Engineer: The target is a helix-turn-helix transcriptional regulator from Nocardia: MDIMETSAADPGDNRDDDKDDAERRMDEAAHRLDLCLGEAIRILRVTRRWSQDELAARVRLSKKTIGRIEKGQTSMSTPQMFRIATALGVEVGDLVQRATDLQAEGFGG

The starting design is a 68-residue minibinder: MSKKEKKLNKIFIEAFKAKLLDGDKKESDKLLLKLDKKELKKFLKNADFSDGTKFAVEYLYDQAIKKQ

The predicted pose of the binder on its target:
Amino acid sequence: MDIMETSAADPGDNRDDDKDDAERRMDEAAHRLDLCLGEAIRILRVTRRWSQDELAARVRLSKKTIGRIEKGQTSMSTPQMFRIATALGVEVGDLVQRATDLQAEGFGG
Amino acid sequence: MSKKEKKLNKIFIEAFKAKLLDGDKKESDKLLLKLDKKELKKFLKNADFSDGTKFAVEYLYDQAIKKQ
């Protein structure tokens, strides 16, 4: 079973504009994922009745960084994601799934 | 970047656009099944995302494949 099907080729020069459009769309999708990840974190934190300072202390980040993560204004490193998920009592995969559920409900759109 | 790599990048972008922007899980899964994990990792290597975002993208791919 073929994993990939490659269509007959585009006729020619893939212009920088075409590549920029594709990269822009992927940046947009990644940014929406970051927005949804941040909201999932915020909901879990609020559910535990934790302040941003309390989450920040547990995961060795500043309150400012937690706030930016929750707003999707900065993304997480992989170690940060694991520490945040662990502090919030969820698996990191659950955090990602919660983000996609929020996206499906319209968040970030 | 080769023409093959540009086509693969376009397919990944359309798949993640379908999932993350349009909420169209069936279309996203259909597109992702045309790709393998080595191609995903190559796409992500060139992407200017944080490693956490790359992990989340790879997780979503793995979940789509598990439904087979």

How does it sit?

Analyst: Binder helix 1 lies along the target helix bearing M26, A29 and L33. Binder helix 4 and the loop before it hydrogen-bond to the target's D34 and S75 to T78, and that helix continues across the target's F82, V92 and V96. These structures and all binding effects are model predictions, so experiments might show something different.

Engineer: Does F to I at position 16, with T to Y at position 53, weaken binding? F16 rests on target M26, and T53 hydrogen-bonds to target D34.

Analyst: Yes, predicted binding falls sharply, and no reliable pose emerges. Losing the ring at 16 or crowding at 53 could be responsible.

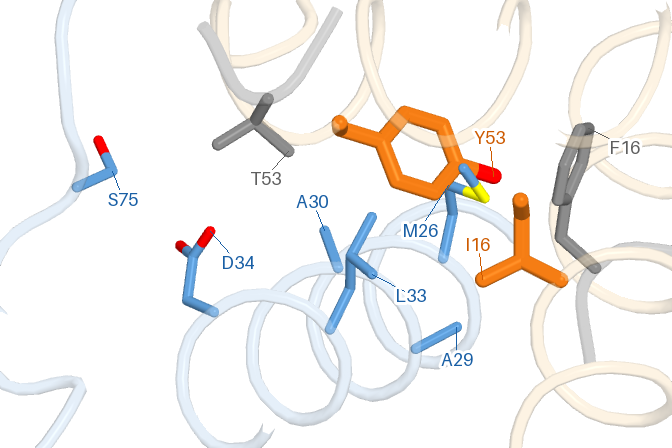
F16I and T53Y are laid onto the starting pose near target M26 and D34, with old side chains gray, new ones orange and target residues blue. In every panel, a dashed line is a polar contact in that particular model; the text goes by what most predictions agree on, which may be fewer bonds.

Engineer: Would K to E at position 17 mature affinity? K17 has no stable target contact.

Analyst: Yes, predicted affinity rises. E17 forms a salt bridge with target R25, probably replacing repulsion with attraction, although some helix 1 contacts slip, including F16 on target M26. This becomes the parent sequence on which variants are built.

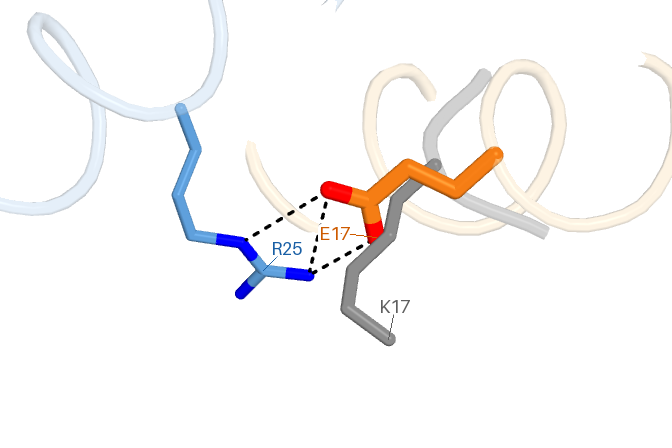
K17E is shown with target R25.

Engineer: Should we expect improvement from L to A at position 20? L20 touches target L33, and its backbone hydrogen-bonds to target Q103.

Analyst: No, expect a steep decline, with no dependable pose. Alanine is probably too short to cover that hydrophobic patch.

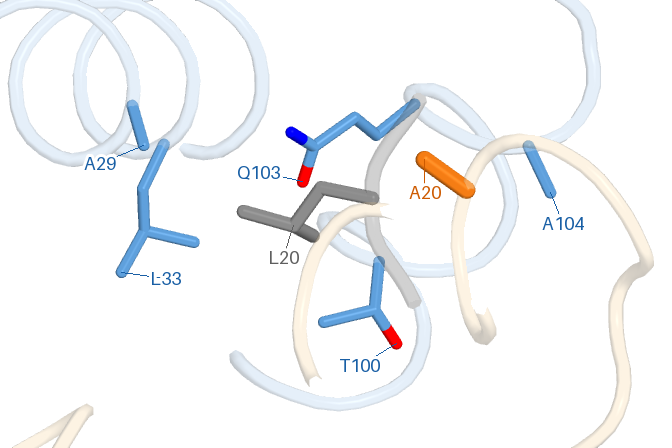
L20A is shown with target A29, L33 and Q103.

Engineer: How would you classify I to Q at position 13 with G to R at position 52? I13 contacts target A22, R25 and M26, and G52 shares a backbone hydrogen bond with target M76.

Analyst: Strongly affinity-reducing in the prediction, which cannot place the binder reliably. Glutamine makes a hydrophobic contact polar and arginine may not fit at 52, but their effects are not separable.

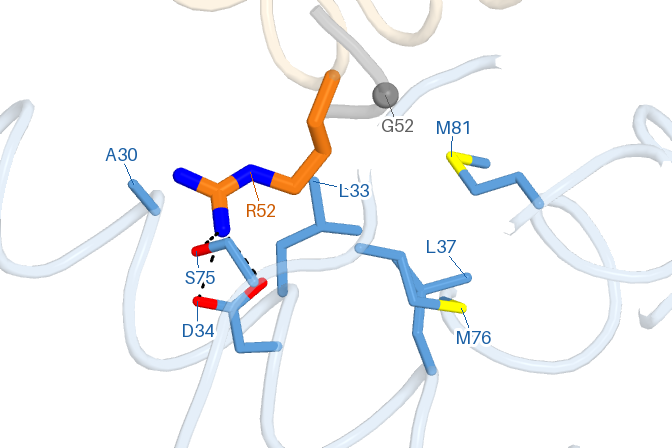
G52R is shown with target D34, L37 and M76.

Engineer: Does E to D at position 17, with T to S at position 53, weaken binding? The old residues engage target R25 and D34, respectively.

Analyst: Yes, it is predicted to. S53 keeps the hydrogen bond and touches target L33, but D17 loses the salt bridge, perhaps through shorter reach. Binder L20 and L21 also lose contacts, while the binder's loop region gains some.

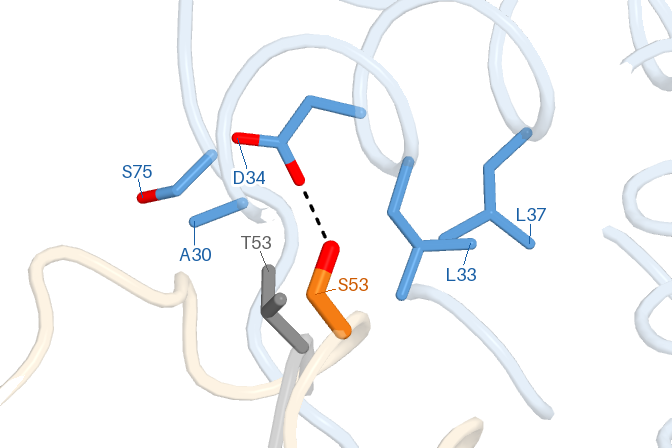
T53S is shown with target L33 and D34.

Engineer: Is G to T at position 52 affinity-maturing? Glycine offers only its backbone bond to target M76.

Analyst: No, computed affinity stays flat. T52 hydrogen-bonds to that backbone and nestles against target L33, L37 and M81. Contacts lost by binder F43, F49 and S50 may offset the gain, and the parent sequence keeps glycine.

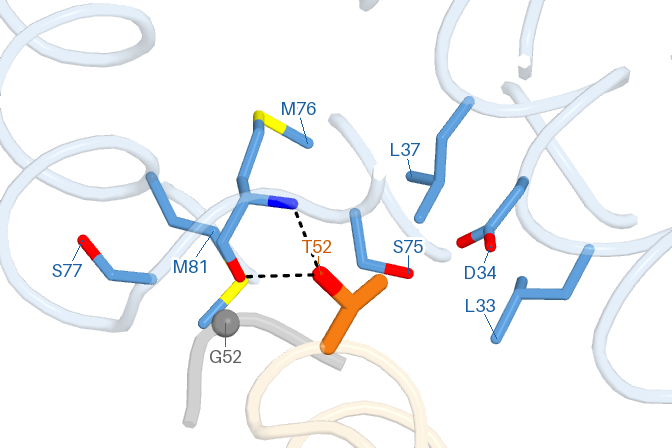
G52T is shown with target L33, L37, M76 and M81.

Engineer: If we introduce D to S at position 51, should the binder improve? D51 touches target S77 and hydrogen-bonds to target T78.

Analyst: No, expect no meaningful change. Serine preserves the hydrogen bonds, suggesting that the negative charge is dispensable. D51 stays.

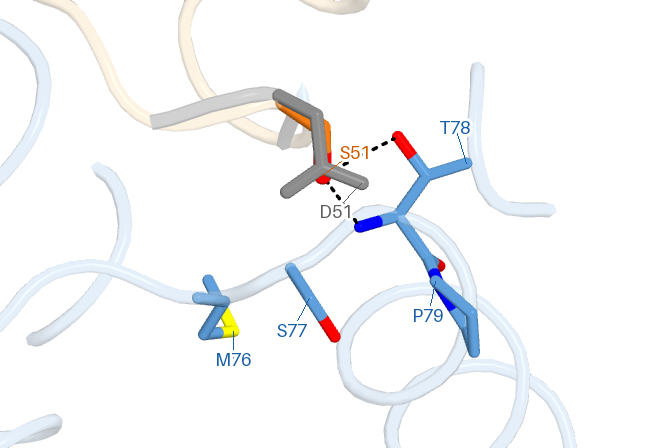
D51S is shown with target S77 and T78.

Engineer: Classify K to Y at position 10 with I to M at position 13. K10 has no steady partner, while I13 lies against target A22, R25 and M26.

Analyst: Predicted to be strongly affinity-reducing, without a trustworthy pose. Flexible methionine may fit less well than branched isoleucine, or the tyrosine may interfere.

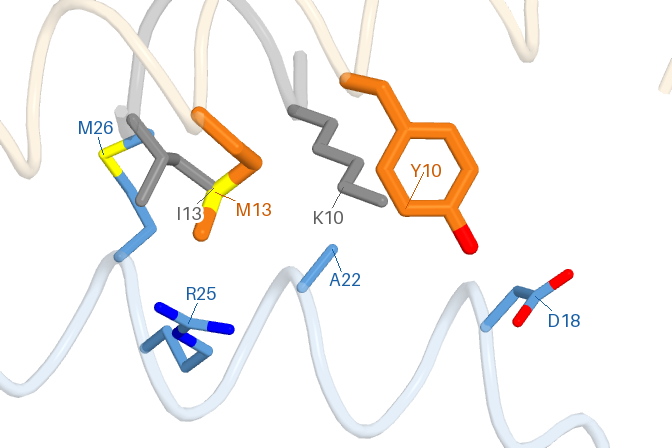
K10Y and I13M are shown with target D18, A22, R25 and M26.

Engineer: Does I to K at position 13, with L to P at position 21, weaken binding? I13 covers that same patch, and L21 touches target R32.

Analyst: Yes, severely in the prediction, and no convincing complex forms. Lysine would bring positive charge near target R25, and proline could distort helix 1, so either may contribute.

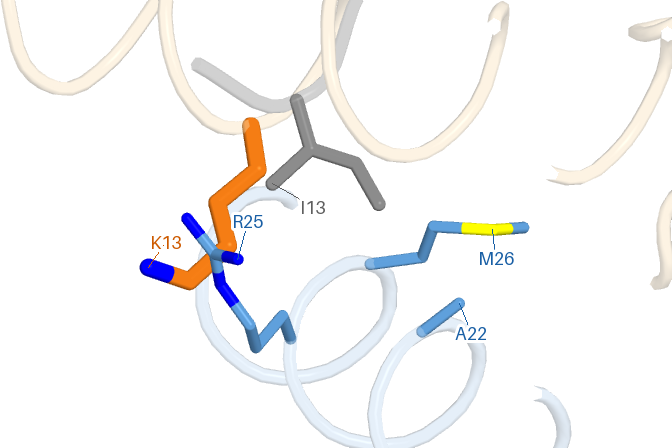
I13K is laid onto the parent sequence's pose beside target A22, R25 and M26.

Engineer: Would N to E at position 9 count as affinity-maturing? N9 makes no lasting target contact.

Analyst: No, it erodes predicted affinity. E9 reaches target A22 and M26, so the contacts alone do not explain the decline. An added negative charge may suit this acidic stretch of the target poorly.

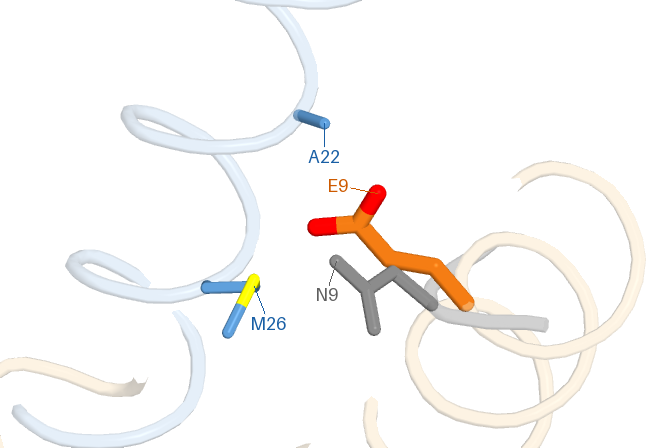
N9E is shown with target A22 and M26.

Engineer: Should T to I at position 53 improve the binder? T53 hydrogen-bonds to target D34.

Analyst: No, expect about the same binding. I53 leans on target L33 and D34, so packing may compensate for the missing hydrogen bond. The parent sequence retains threonine.

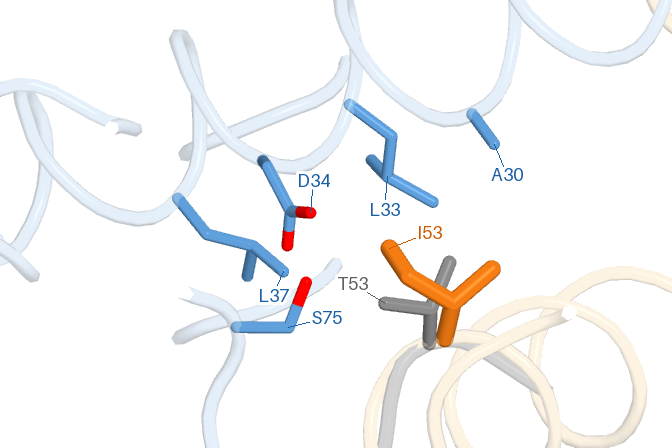
T53I is shown with target L33 and D34.

Engineer: Where does Y to G at position 59 fall? Y59 lies over target G93 and V96.

Analyst: It is computed to be strongly affinity-reducing, and the pose becomes uncertain. Glycine removes the ring covering that surface and may also loosen helix 4.

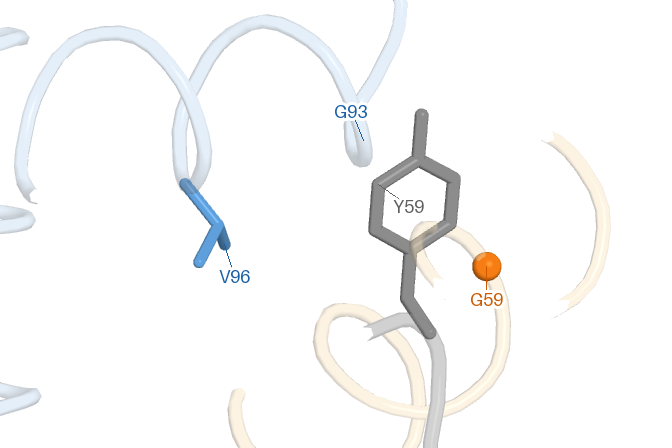
Y59G is shown with target G93 and V96.

Engineer: Take F to Y at position 16, L to S at position 21 and T to F at position 53. F16 grazes target A29, L21 touches target R32, and T53 bonds to target D34. Does binding weaken?

Analyst: No, predicted binding looks unaffected. In a shifted pose, Y16 hydrogen-bonds to target Q103, F53 meets target M26, A30 and L33, and S21 loses contact. Gains and losses may cancel, and none of these mutations is kept.

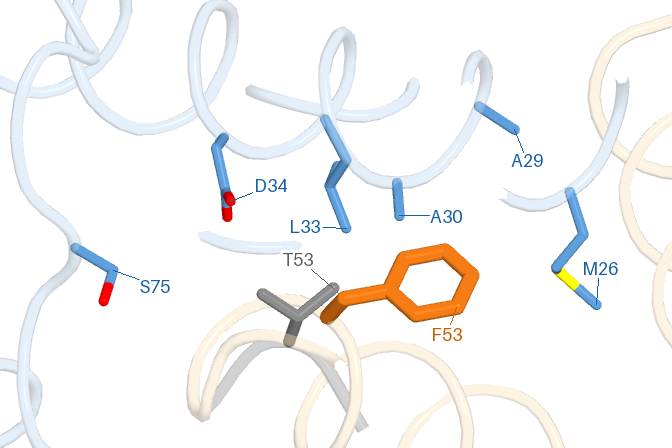
T53F is shown with target M26, A30 and L33.

Engineer: Would D to F at position 51, with T to I at position 53, mature affinity? The old side chains hydrogen-bond to target T78 and D34, respectively.

Analyst: No, modelled affinity drops greatly, leaving no credible pose. Since I53 alone is tolerated, suspicion falls on F51, whose ring cannot make the hydrogen bonds that aspartate and serine both supply.

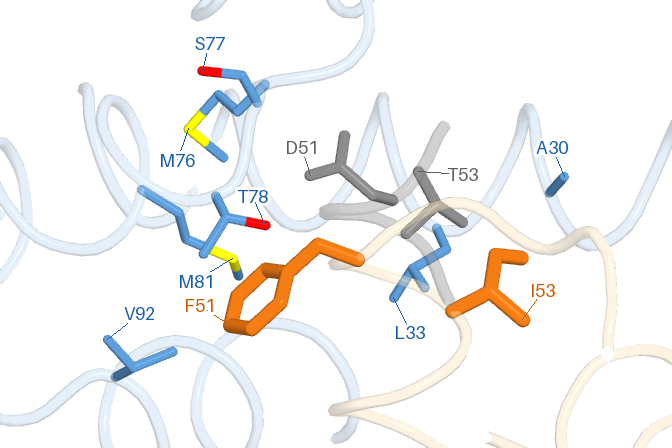
D51F and T53I are shown with target L33, S77 and T78.

Engineer: If we introduce L to F at position 20 and G to T at position 52, should we expect improvement? L20 contacts target L33 and Q103, and G52 bonds to the backbone of target M76.

Analyst: Yes, a large improvement is expected. The pose shifts, with F20 against target L33, T100 and Q103. T52 hydrogen-bonds to target D34 and S75 and fits against target L37, M76 and M81, while binder F16 gains packing. T52 alone is neutral, so the larger ring at 20 probably drives the gain, possibly in cooperation with it. Both mutations enter the parent sequence.

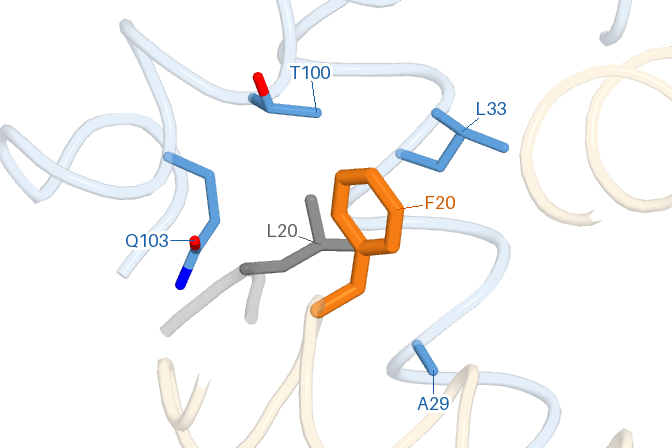
L20F is shown with target L33, T100 and Q103.

Engineer: Classify F to Y at position 16. F16 now sits among target M26, A29, A30 and L33.

Analyst: Strongly affinity-reducing, by prediction. Y16 touches the same residues, so the cost may come from burying a hydroxyl in a nonpolar site. In the earlier variant that tolerates tyrosine, the pose differs and target Q103 provides a hydrogen-bond partner.

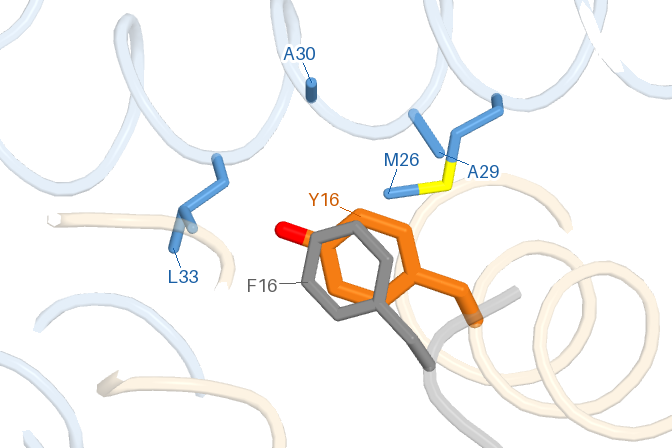
F16Y is shown with target M26, A29, A30 and L33.

Engineer: Consider N to R at position 9, E to V at position 17 and S to T at position 50. N9 has no regular partner, E17 bonds to target R25 and the target M26 backbone, and S50 brushes target S75. Does this weaken binding?

Analyst: No, predicted binding strengthens. R9 forms a salt bridge with target E23, V17 gives up its predecessor's polar bonds but still touches target R25, and T50 settles against target S75. The new charge pair may help, though no mutation is isolated. All three join the parent sequence.

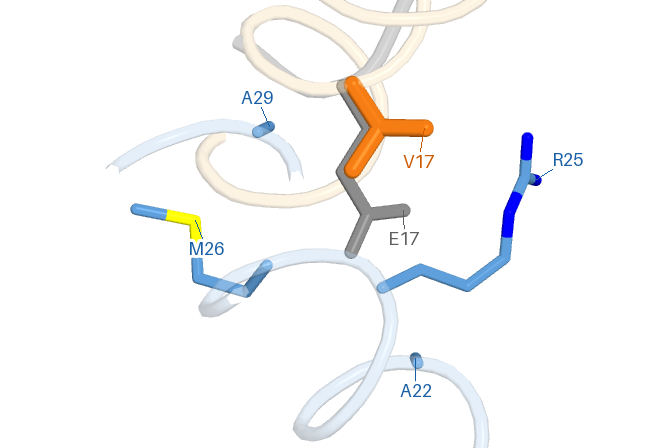
E17V is shown with target R25 and M26.

Engineer: Is F to Y at position 16, with A to L at position 56, affinity-maturing? F16 contacts target M26, A29, A30 and L33, and A56 also touches that leucine.

Analyst: No, it erodes computed affinity heavily. L56 keeps the contact with target L33, while Y16 loses it. Tyrosine is already costly alone in the previous parent sequence, so the effect of L56 is unclear.

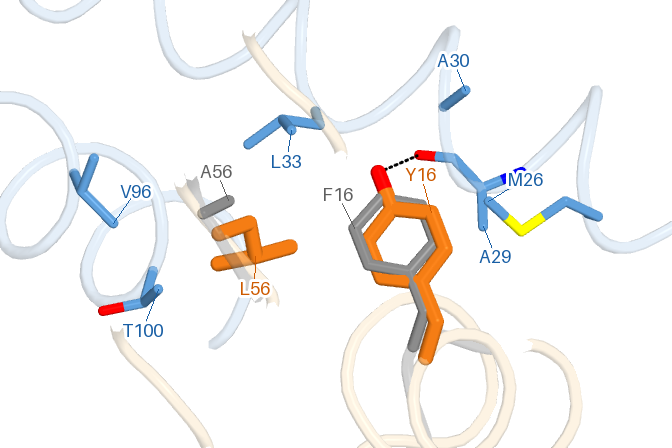
F16Y and A56L are shown with target M26, L33 and V96.

Engineer: Should F to I at position 16, with V to E at position 17, improve binding? F16 occupies the same nonpolar site, and V17 touches target R25.

Analyst: No, expect a large decline. E17 restores the salt bridge, but I16 only skims target A29, and binder D51 loses hydrogen bonds to target T78. Glutamate serves well in earlier parent sequences, making the lost ring the likelier cause.

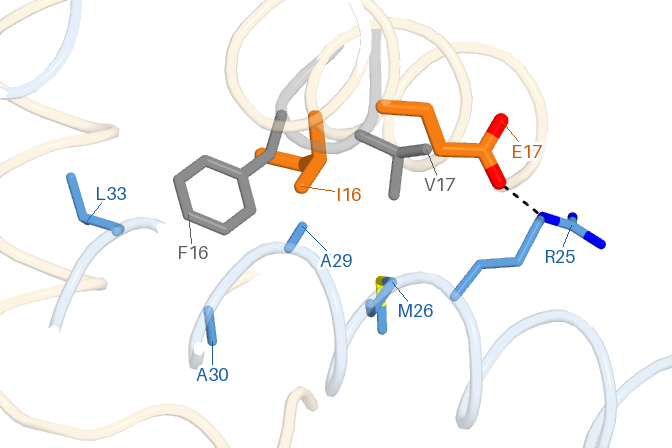
F16I and V17E are shown with target R25, M26, A29 and L33.

Engineer: Which design ranks best overall?

Analyst: The parent sequence carrying R9, V17, F20, T50 and T52, predicted to bind far better than the start, with a confidently modelled interface: MSKKEKKLRKIFIEAFVAKFLDGDKKESDKLLLKLDKKELKKFLKNADFTDTTKFAVEYLYDQAIKKQ

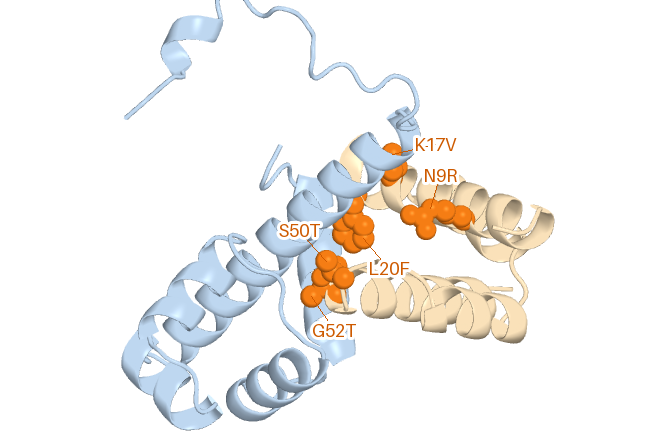
The final complex is shown with the target pale blue, the binder pale orange and side chains that differ from the start as orange spheres.

Engineer: What does this target want from a binder?

Analyst: The predictions favor an aromatic core, with binder F16 on target M26, A29, A30 and L33, and binder F20 spanning target L33, T100 and Q103. On helix 4, F55 and Y59 cover the surface around target V92 and V96.

Near the target's S75 to T78 stretch, they favor small polar side chains: aspartate or serine at binder position 51, and threonine at 52 when paired with F20. Position 53 is more permissive. At the edge, the best design places arginine at 9 opposite target E23, while glutamate or valine at 17 suits target R25.

They disfavor shrinking positions 20 or 59, glutamate at 9, and tyrosine at 16 once that ring is enclosed. Isoleucine at 16, bulky residues at 51 or 52, proline at 21 and replacements for I13 also look risky, though that evidence comes only from combined mutations.